Redesigning a minibinder against a nucleotidyltransferase domain protein

The target is the polymerase nucleotidyl transferase domain-containing protein from Desulfarculus sp.

Target sequence: MSPQAVNSARAAQELAHRIAPVLRRFGVVRAGLFGSVARGEAGPASDVDLLVEYQPGRRLRLRDLVALHDEVERVAGRKAQVIEYRLLRERIRERVLAEQVPVL

Starting minibinder sequence: SDEELMEKVNEILARLKGPEGGKGLSKEQIQDRALEELAVEILEPPDLPREIIDKSLEGLKEFAKTATPEQKRHIAYLQSKLRFYKKNP

Predicted starting complex, target first:
Amino acid sequence: MSPQAVNSARAAQELAHRIAPVLRRFGVVRAGLFGSVARGEAGPASDVDLLVEYQPGRRLRLRDLVALHDEVERVAGRKAQVIEYRLLRERIRERVLAEQVPVL
Amino acid sequence: SDEELMEKVNEILARLKGPEGGKGLSKEQIQDRALEELAVEILEPPDLPREIIDKSLEGLKEFAKTATPEQKRHIAYLQSKLRFYKKNP
């Protein structure tokens, strides 16, 4: 395992540890990082791409969705894209699920 | 249908653009409700027509010119989701 591969995995895990408490407060029961962070291709300015699944029966209002998004950006220190697993488009679904790094 | 959804989106966007207030609601309250309704229409369906994505993005861009700081955060959130789906159809 190369030093760069170890450093990338460690960075993703550290990011996951910062994000997880925020997600629990909003009733998220499953989450994963995807995109450049998950693939080990992220730079300091890369967006954080995050998949979430809410507790069954839970529907967040727009205000709550925005609050969750803002809090993820705050703890991650960068822009975020928060997408629900159930809304993940079919064309990219297989790739995204295969590459994800668990957060919850 | 797509036509019915587009009509609904157009009506919502019209309320964002310039309500006069009334029926016991302020202009800002009408706009906040319209943003919530738009969110329902664009965040729930997994398969949103491209024309509706484009119309919604344009309407949100126009509204952002006069929106409150809190409304701008909601606009930015909705725009980010629409852009994600536009890039990943």

Everything said here about structure and binding comes from computational prediction, and none of it has been measured.

1. Against the target, the variant with R to F at position 73, Y to A at position 77 and F to H at position 84 was predicted to perform far worse than the parent sequence, here the starting design. All three positions lie on helix 4 of the binder. In the parent, R73 formed a salt bridge with target D70, Y77 packed against target L62, L65, V66 and H69, and F84 packed against F34, Q81, I83 and I92. The variant could not be placed reliably on the target, so there were no new contacts to read. Losing a large side chain at 77 and a greasy one at 84 may have cost too much, but the three mutations cannot be separated. The parent was kept.

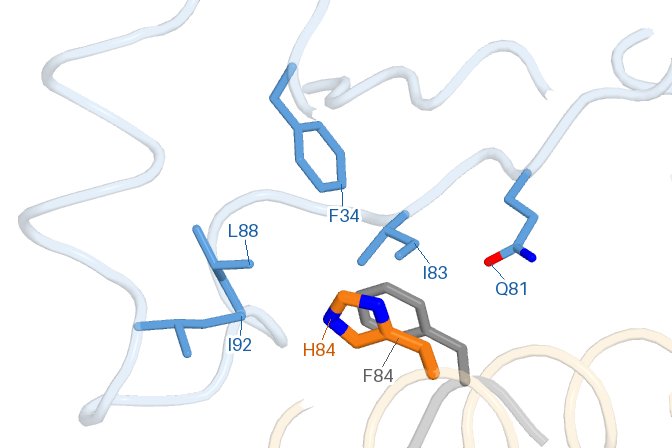
Close-up of F to H at position 84, with the old side chain in gray, the new one in orange and target residues F34, Q81, I83, L88 and I92 in blue. Here and below, any dashes link polar atoms that lie close in one sampled model; only those that persist from model to model count as bonds in the text.

2. It seems that the variant with E to I at position 44 and P to I at position 46 binds the target about as strongly as the parent sequence, by prediction. Both residues sit in the loop after helix 2. E44 had made a salt bridge with target R86; I44 instead met R86 through a backbone hydrogen bond. I46 kept the backbone hydrogen bond that P46 had made to target R89. Retained contact with both arginines may explain why so little changed. The starting design remained the parent.

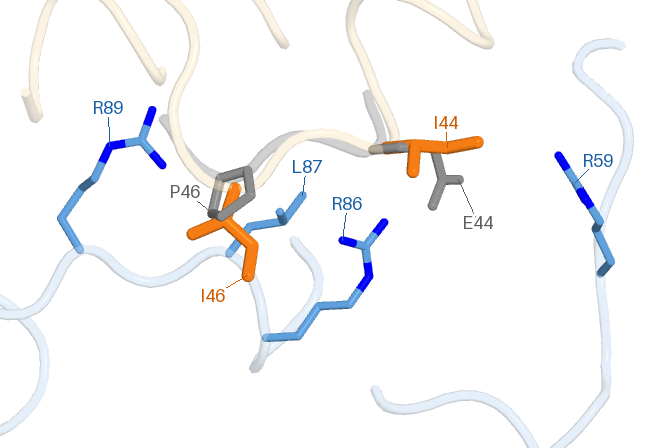
Close-up of E to I at position 44 and P to I at position 46, with target residues R59, R86, L87 and R89.

3. Upon mutation of E to Y at position 44, T to N at position 66 and Y to L at position 85, the complex with the target was predicted to form more readily than with the parent sequence. In the loop, Y44 gave up the salt bridge with target R86 and packed against R59 and R86 instead. On helix 4, Y85 had packed on target R89, while L85 made only light contact with L87 and R89. Position 66, on helix 3, had no steady contact before or after. Nearby, L43 gained a backbone hydrogen bond to R86 and D47 a salt bridge with R89, while P46 lost its backbone bond to R89. The side chain of K81 switched its hydrogen bond from Q81 to the backbone of V82. The broad face of tyrosine may suit the arginines, though the gain belongs to the set. This variant became the parent.

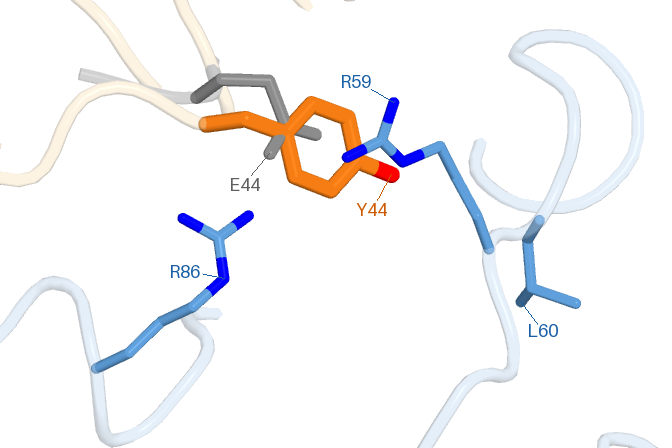
Close-up of E to Y at position 44, with target residues R59, L60 and R86.

4. Against the target, the variant with Y to M at position 44 and D to P at position 47 was predicted to perform better than the parent sequence. Both changes fell in the loop after helix 2. M44 still packed on target R86 but no longer on R59, and P47 replaced the salt bridge between D47 and target R89 with packing on the same arginine. P45 now packed on R86, and S80 on helix 4 made hydrogen bonds to Q81 through both its backbone and its side chain. L43 lost its backbone bond to R86, and K81 its bond to the backbone of V82. One inference is that nonpolar packing along the arginines can stand in for a charge pair. Both mutations were carried forward.

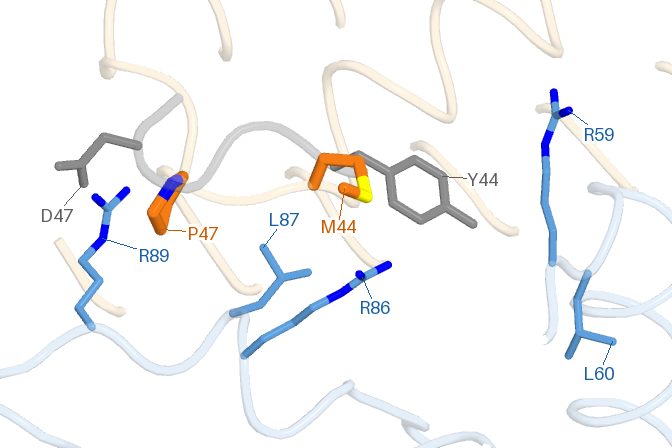
Close-up of Y to M at position 44 and D to P at position 47, with target residues R59, L60, R86, L87 and R89.

5. It seems that the variant with L to F at position 43 and S to T at position 80 binds the target less strongly than the parent sequence, by prediction. L43, at the end of helix 2, had lightly touched target L65, R86 and L87; F43 packed on L65 and L87 and made a backbone hydrogen bond to R86. T80 kept the backbone bond to Q81 but lost the side-chain one. Meanwhile A39 no longer packed on L62, nor M44 on R86. The larger phenylalanine may have crowded its neighbors, gaining contact locally and losing it around. The parent stayed as it was.

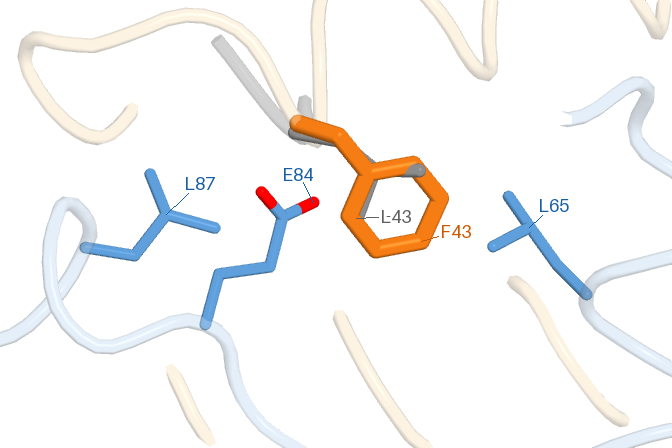
Close-up of L to F at position 43, with target residues L65, E84 and L87.

6. Upon mutation of A to V at position 39 and F to Y at position 84, the complex with the target was predicted to form far less readily than with the parent sequence. A39, on helix 2, had packed on target L62, and F84, on helix 4, on F34 and I83. No dependable placement of the variant emerged, so its contacts cannot be compared. Valine is bulkier than alanine, and tyrosine brings a polar hydroxyl to a largely nonpolar site; either might have hurt. Neither mutation was kept.

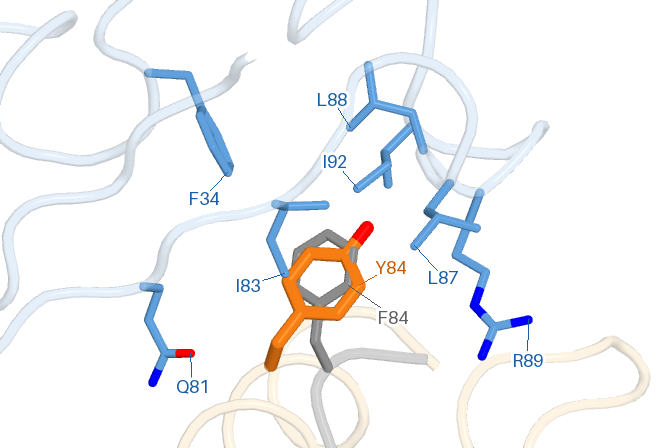
Close-up of F to Y at position 84, with target residues F34, Q81, I83, L87, L88, R89 and I92.

7. Against the target, the variant with L to R at position 5 and P to L at position 89 was predicted to perform better than the parent sequence. Position 5, on helix 1, had no steady contact with the target in either version. At the binder's last residue, L89 kept the backbone hydrogen bond that P89 had made to target R91 and added packing on target R89. L43 gained packing on L87 and a backbone bond to R86, and N88 a backbone bond to R91. Three contacts went: M44 with R86, H74 with R63 and K81 with I83. The added nonpolar contact at the end of the chain may have helped, but the pair was not tested apart. This variant became the parent.

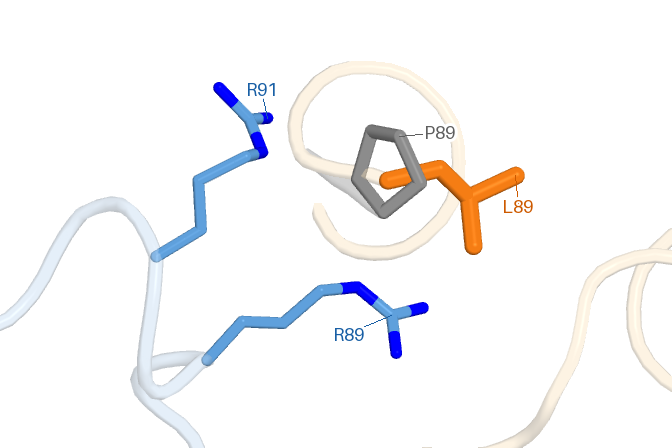
Close-up of P to L at position 89, with target residues R89 and R91.

8. It seems that the variant with P to G at position 47 and F to L at position 84 binds the target far less strongly than the parent sequence, by prediction. In the loop, P47 had packed on target L87 and R89, whereas G47 had no steady contact. On helix 4, F84 had packed on F34, Q81 and I83, and L84 reached only I83. L43 also lost L87, P45 lost R86, and S80 lost its backbone bond to Q81. New contacts from M44 to R86, H74 to R63 and K81 to the backbone of V82 did not make up for this. Both new side chains are smaller, which probably left surface uncovered. The parent was retained.

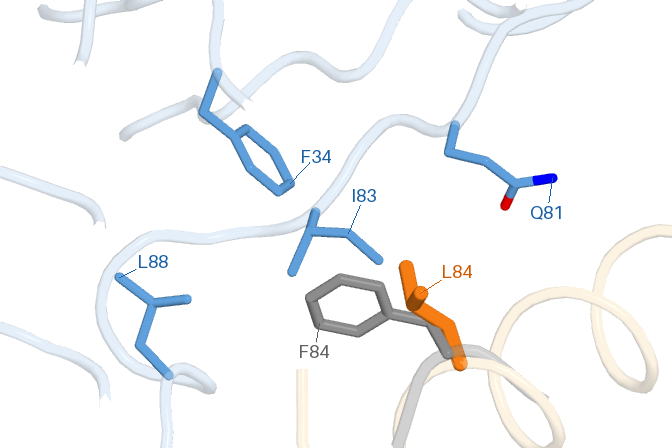
Close-up of F to L at position 84, with target residues F34, Q81, I83 and L88.

9. Upon mutation of E to W at position 70 and K to F at position 81, the complex with the target was predicted to form far less readily than with the parent sequence. Both residues are on helix 4. E70 had formed a salt bridge with target R63, and W70 found no steady contact. The side chain of K81 had hydrogen-bonded to Q81, while F81 packed on I83 and L87. Two large aromatic residues in place of charged ones may fit poorly here, even though one gained packing. The parent was unchanged.

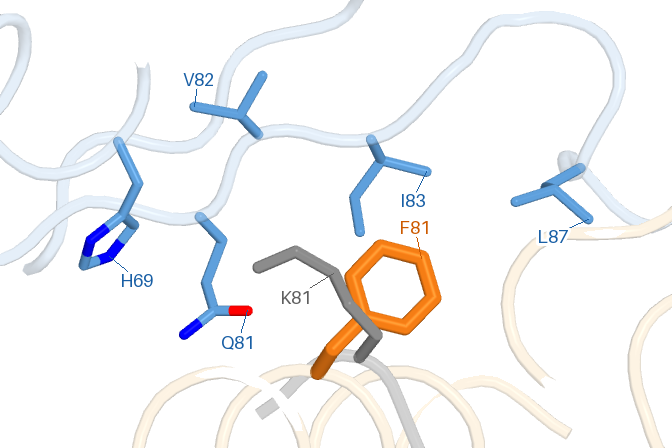
Close-up of K to F at position 81, with target residues H69, Q81, V82, I83 and L87.

10. Against the target, the variant with L to V at position 48 and L to V at position 89 was predicted to perform about on a par with the parent sequence. V48, in the loop after helix 2, kept the backbone hydrogen bond to target R89. V89, at the chain's end, still packed on target R89 but lost the backbone bond to R91. E70 lost its salt bridge with R63, while H74 began to pack on that arginine. Valine is a slightly smaller nonpolar residue, so much of the original character survived. The parent was not replaced.

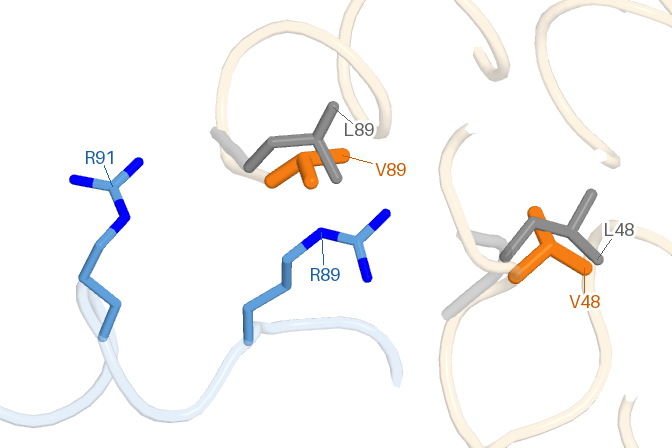
Close-up of L to V at position 89 and L to V at position 48, with target residues R89 and R91.

11. It seems that the variant with E to D at position 70 and K to E at position 81 binds the target about as strongly as the parent sequence, by prediction. On helix 4, the shorter D70 lost the salt bridge with target R63. E81 lost the hydrogen bond to Q81 and only brushed against Q81, V82 and I83. The contacts do not explain why these losses cost so little, though neither link appears to be essential. The parent stayed in place.

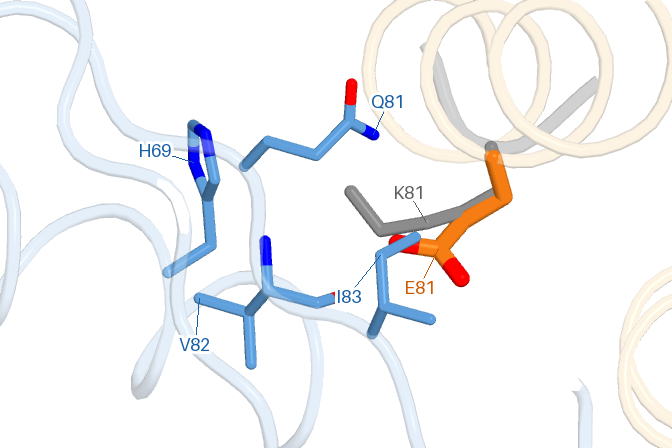
Close-up of K to E at position 81, with target residues H69, Q81, V82 and I83.

12. Upon mutation of A to D at position 39, I to V at position 42 and L to R at position 89, the complex with the target was predicted to form less readily than with the parent sequence. On helix 2, D39 touched target L62 and L65 only lightly where A39 had packed on L62, and V42 kept the slight contact with L87. At the end of the chain, R89 of the binder came close to R89 of the target. L43 lost its backbone bond to R86 but packed on R86 and E84; H74 gained R63, P45 lost R86 and K81 lost Q81. Repulsion between the two arginines is a likely contributor, as is an acid set beside leucines. The parent was kept.

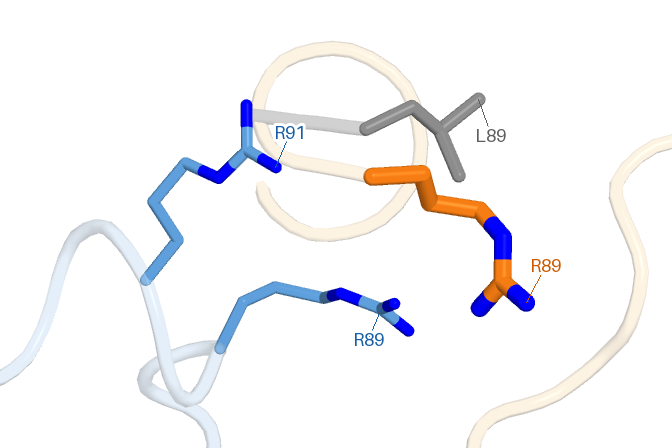
Close-up of L to R at position 89, with target residues R89 and R91.

13. Against the target, the variant with K to N at position 81 and L to P at position 89 was predicted to perform about on a par with the parent sequence. On helix 4, the side chain of N81 hydrogen-bonded to the backbone of target V82 instead of to Q81. P89 only grazed target R89 and R91. H74 gained R63 and F84 gained L88, while L43 lost L87, E70 lost R63 and Y77 lost L62. Asparagine is still polar, which may be enough at 81. The parent stood.

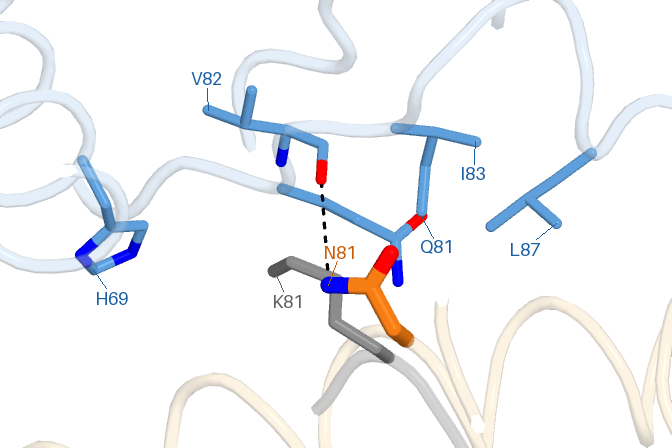
Close-up of K to N at position 81, with target residues H69, Q81, V82, I83 and L87.

14. It seems that the variant with L to V at position 43, E to N at position 70 and N to D at position 88 binds the target less strongly than the parent sequence, by prediction. At the end of helix 2, V43 packed on target R86 and L87 but lost the backbone bond to R86. On helix 4, N70 lost the salt bridge with R63, and D88 packed on R89 and I92 without N88's backbone bonds to R89 and R91. A39 also lost L62, P45 lost R86 and S80 its backbone bond to Q81, against gains from H74 to R63 and L85 to L87. The loss of several backbone bonds together may account for the drop. None of the three mutations was kept.

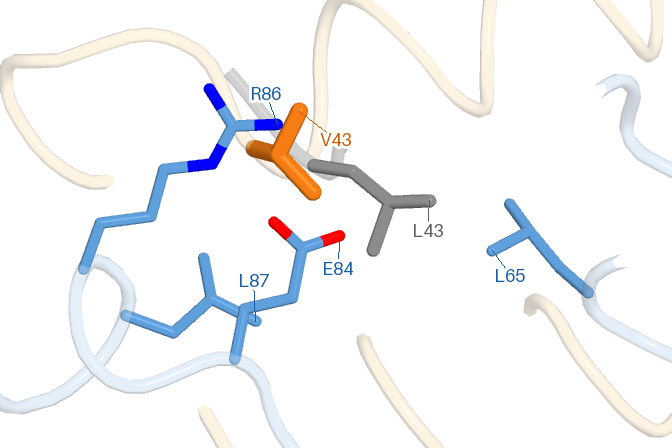
Close-up of L to V at position 43, with target residues L65, E84, R86 and L87.

15. Upon mutation of F to A at position 84 and N to E at position 88, the complex with the target was predicted to form far less readily than with the parent sequence. Near the end of helix 4, A84 touched only target Q81, giving up F34 and I83. E88 still packed on I92 but lost the backbone bonds to R89 and R91, and L89 lost its own to R91. P45 gained packing on L87. Alanine is probably too small to fill the space left by phenylalanine. The parent remained.

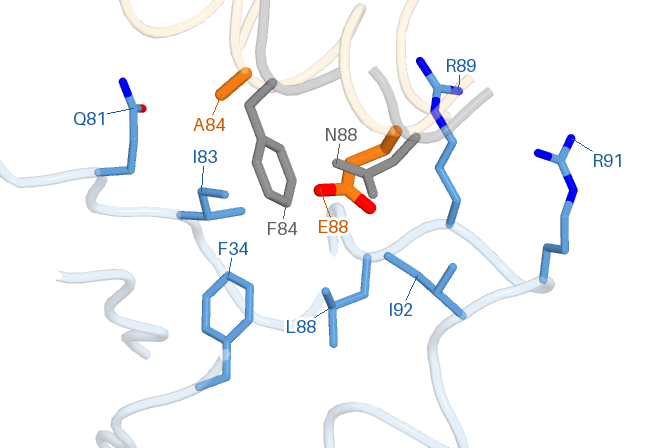
Close-up of N to E at position 88 and F to A at position 84, with target residues F34, Q81, I83, L88, R89, R91 and I92.

16. Against the target, the variant with M to D at position 44 and F to V at position 84 was predicted to perform far worse than the parent sequence. In the loop, M44 had only lightly touched target L87, and D44 formed a salt bridge with R86. On helix 4, V84 kept Q81 and I83 but lost F34. L43 lost L87, while L48 and S80 lost their backbone bonds to R89 and Q81; P45 gained L87. The new charge pair evidently did not compensate, perhaps because valine covers less surface than phenylalanine. The parent was kept.

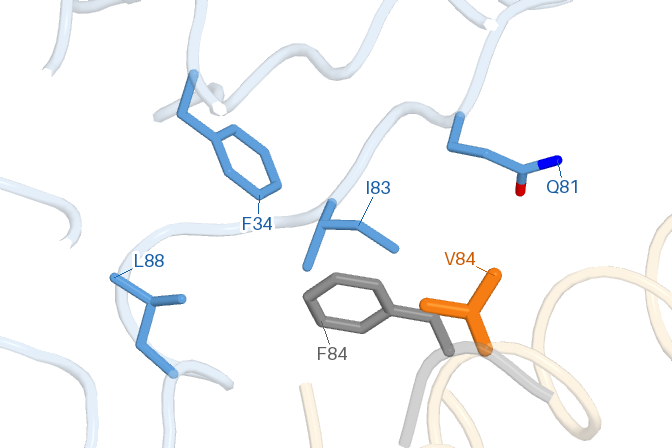
Close-up of F to V at position 84, with target residues F34, Q81, I83 and L88.

17. It seems that the variant with Y to I at position 77, S to Q at position 80 and L to H at position 89 binds the target about as strongly as the parent sequence, by prediction. On helix 4, I77 held target V66 and H69 but lost L62 and L65. The side chain of Q80 hydrogen-bonded to the backbones of target A80 and V82 and packed on Q81, replacing S80's bonds to Q81. H89 kept both the packing on target R89 and the backbone bond to R91. K81 traded Q81 for E84 and the backbone of V82, and L43 gained E84; E70 lost R63 and H74 lost V66. Isoleucine is still sizeable and nonpolar, which may have limited the cost. The parent did not change.

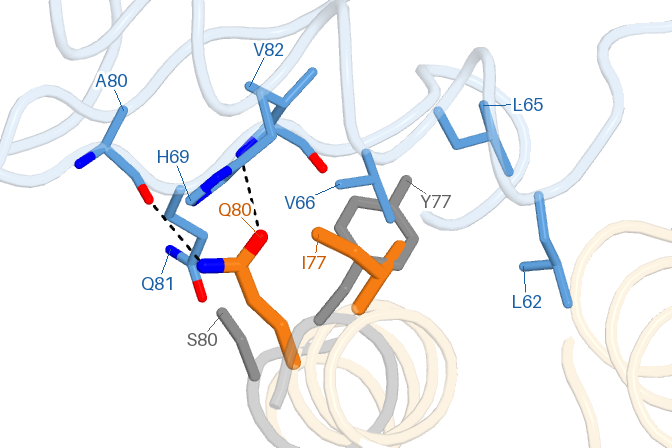
Close-up of Y to I at position 77 and S to Q at position 80, with target residues L62, L65, V66, H69, A80, Q81 and V82.

18. Upon mutation of V to T at position 40 and L to P at position 89, the complex with the target was predicted to form about as readily as with the parent sequence. Position 40, on helix 2, had no steady target contact either way. P89 kept the backbone bond to target R91 but lost the packing on target R89, and N88 lost its backbone bond to R91. The remaining interface was largely intact, which fits the small effect. The parent was left as it was.

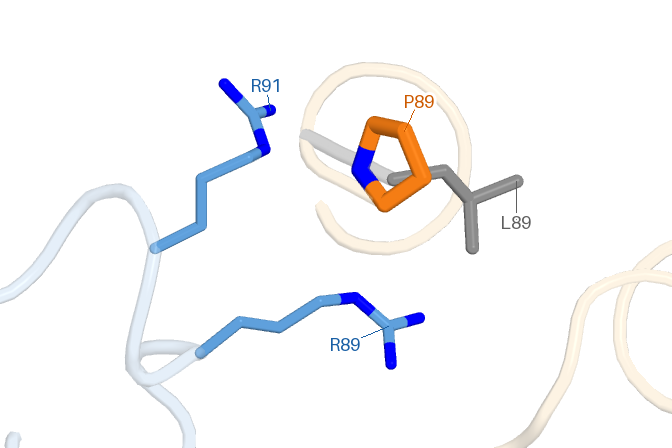
Close-up of L to P at position 89, with target residues R89 and R91.

The overall best was therefore the variant from paragraph 7, predicted to bind far better than the starting design. It carries R5, M44, P47, N66, L85 and L89.

Final sequence: SDEERMEKVNEILARLKGPEGGKGLSKEQIQDRALEELAVEILMPPPLPREIIDKSLEGLKEFAKNATPEQKRHIAYLQSKLRFLKKNL

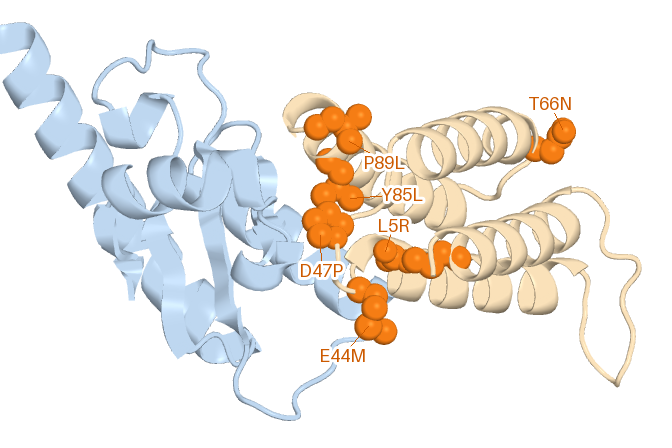
The whole final complex, with the target in pale blue, the binder in pale orange and the side chains that differ from the start as orange spheres.

What does this target want from a binder? Above all, the predictions favor phenylalanine at position 84, against target F34, Q81 and I83. Histidine, tyrosine, leucine, alanine and valine there all came with large predicted losses, though always beside another mutation. Position 77 favors a sizeable nonpolar contact with the target's L62 to H69 helix; isoleucine was tolerated, and alanine appeared only in a failed trio. Position 39 seems to want a small, uncharged residue, and position 43 leucine, since both larger and smaller replacements accompanied losses.

Along the target's arginines, the predictions favor nonpolar packing, with methionine at 44 and proline at 47, over added acids: a salt bridge from D44 did not rescue its variant. At 88, asparagine looks safer than aspartate or glutamate. Position 89 is forgiving of leucine, valine, histidine and proline, but arginine is best avoided beside the target's own R89. Position 81 accepted lysine, glutamate or asparagine, so a polar residue is the safer choice over phenylalanine, and the salt bridge from E70 appears dispensable. Most of these mutations were tested in company, so each lesson is a preference to test singly.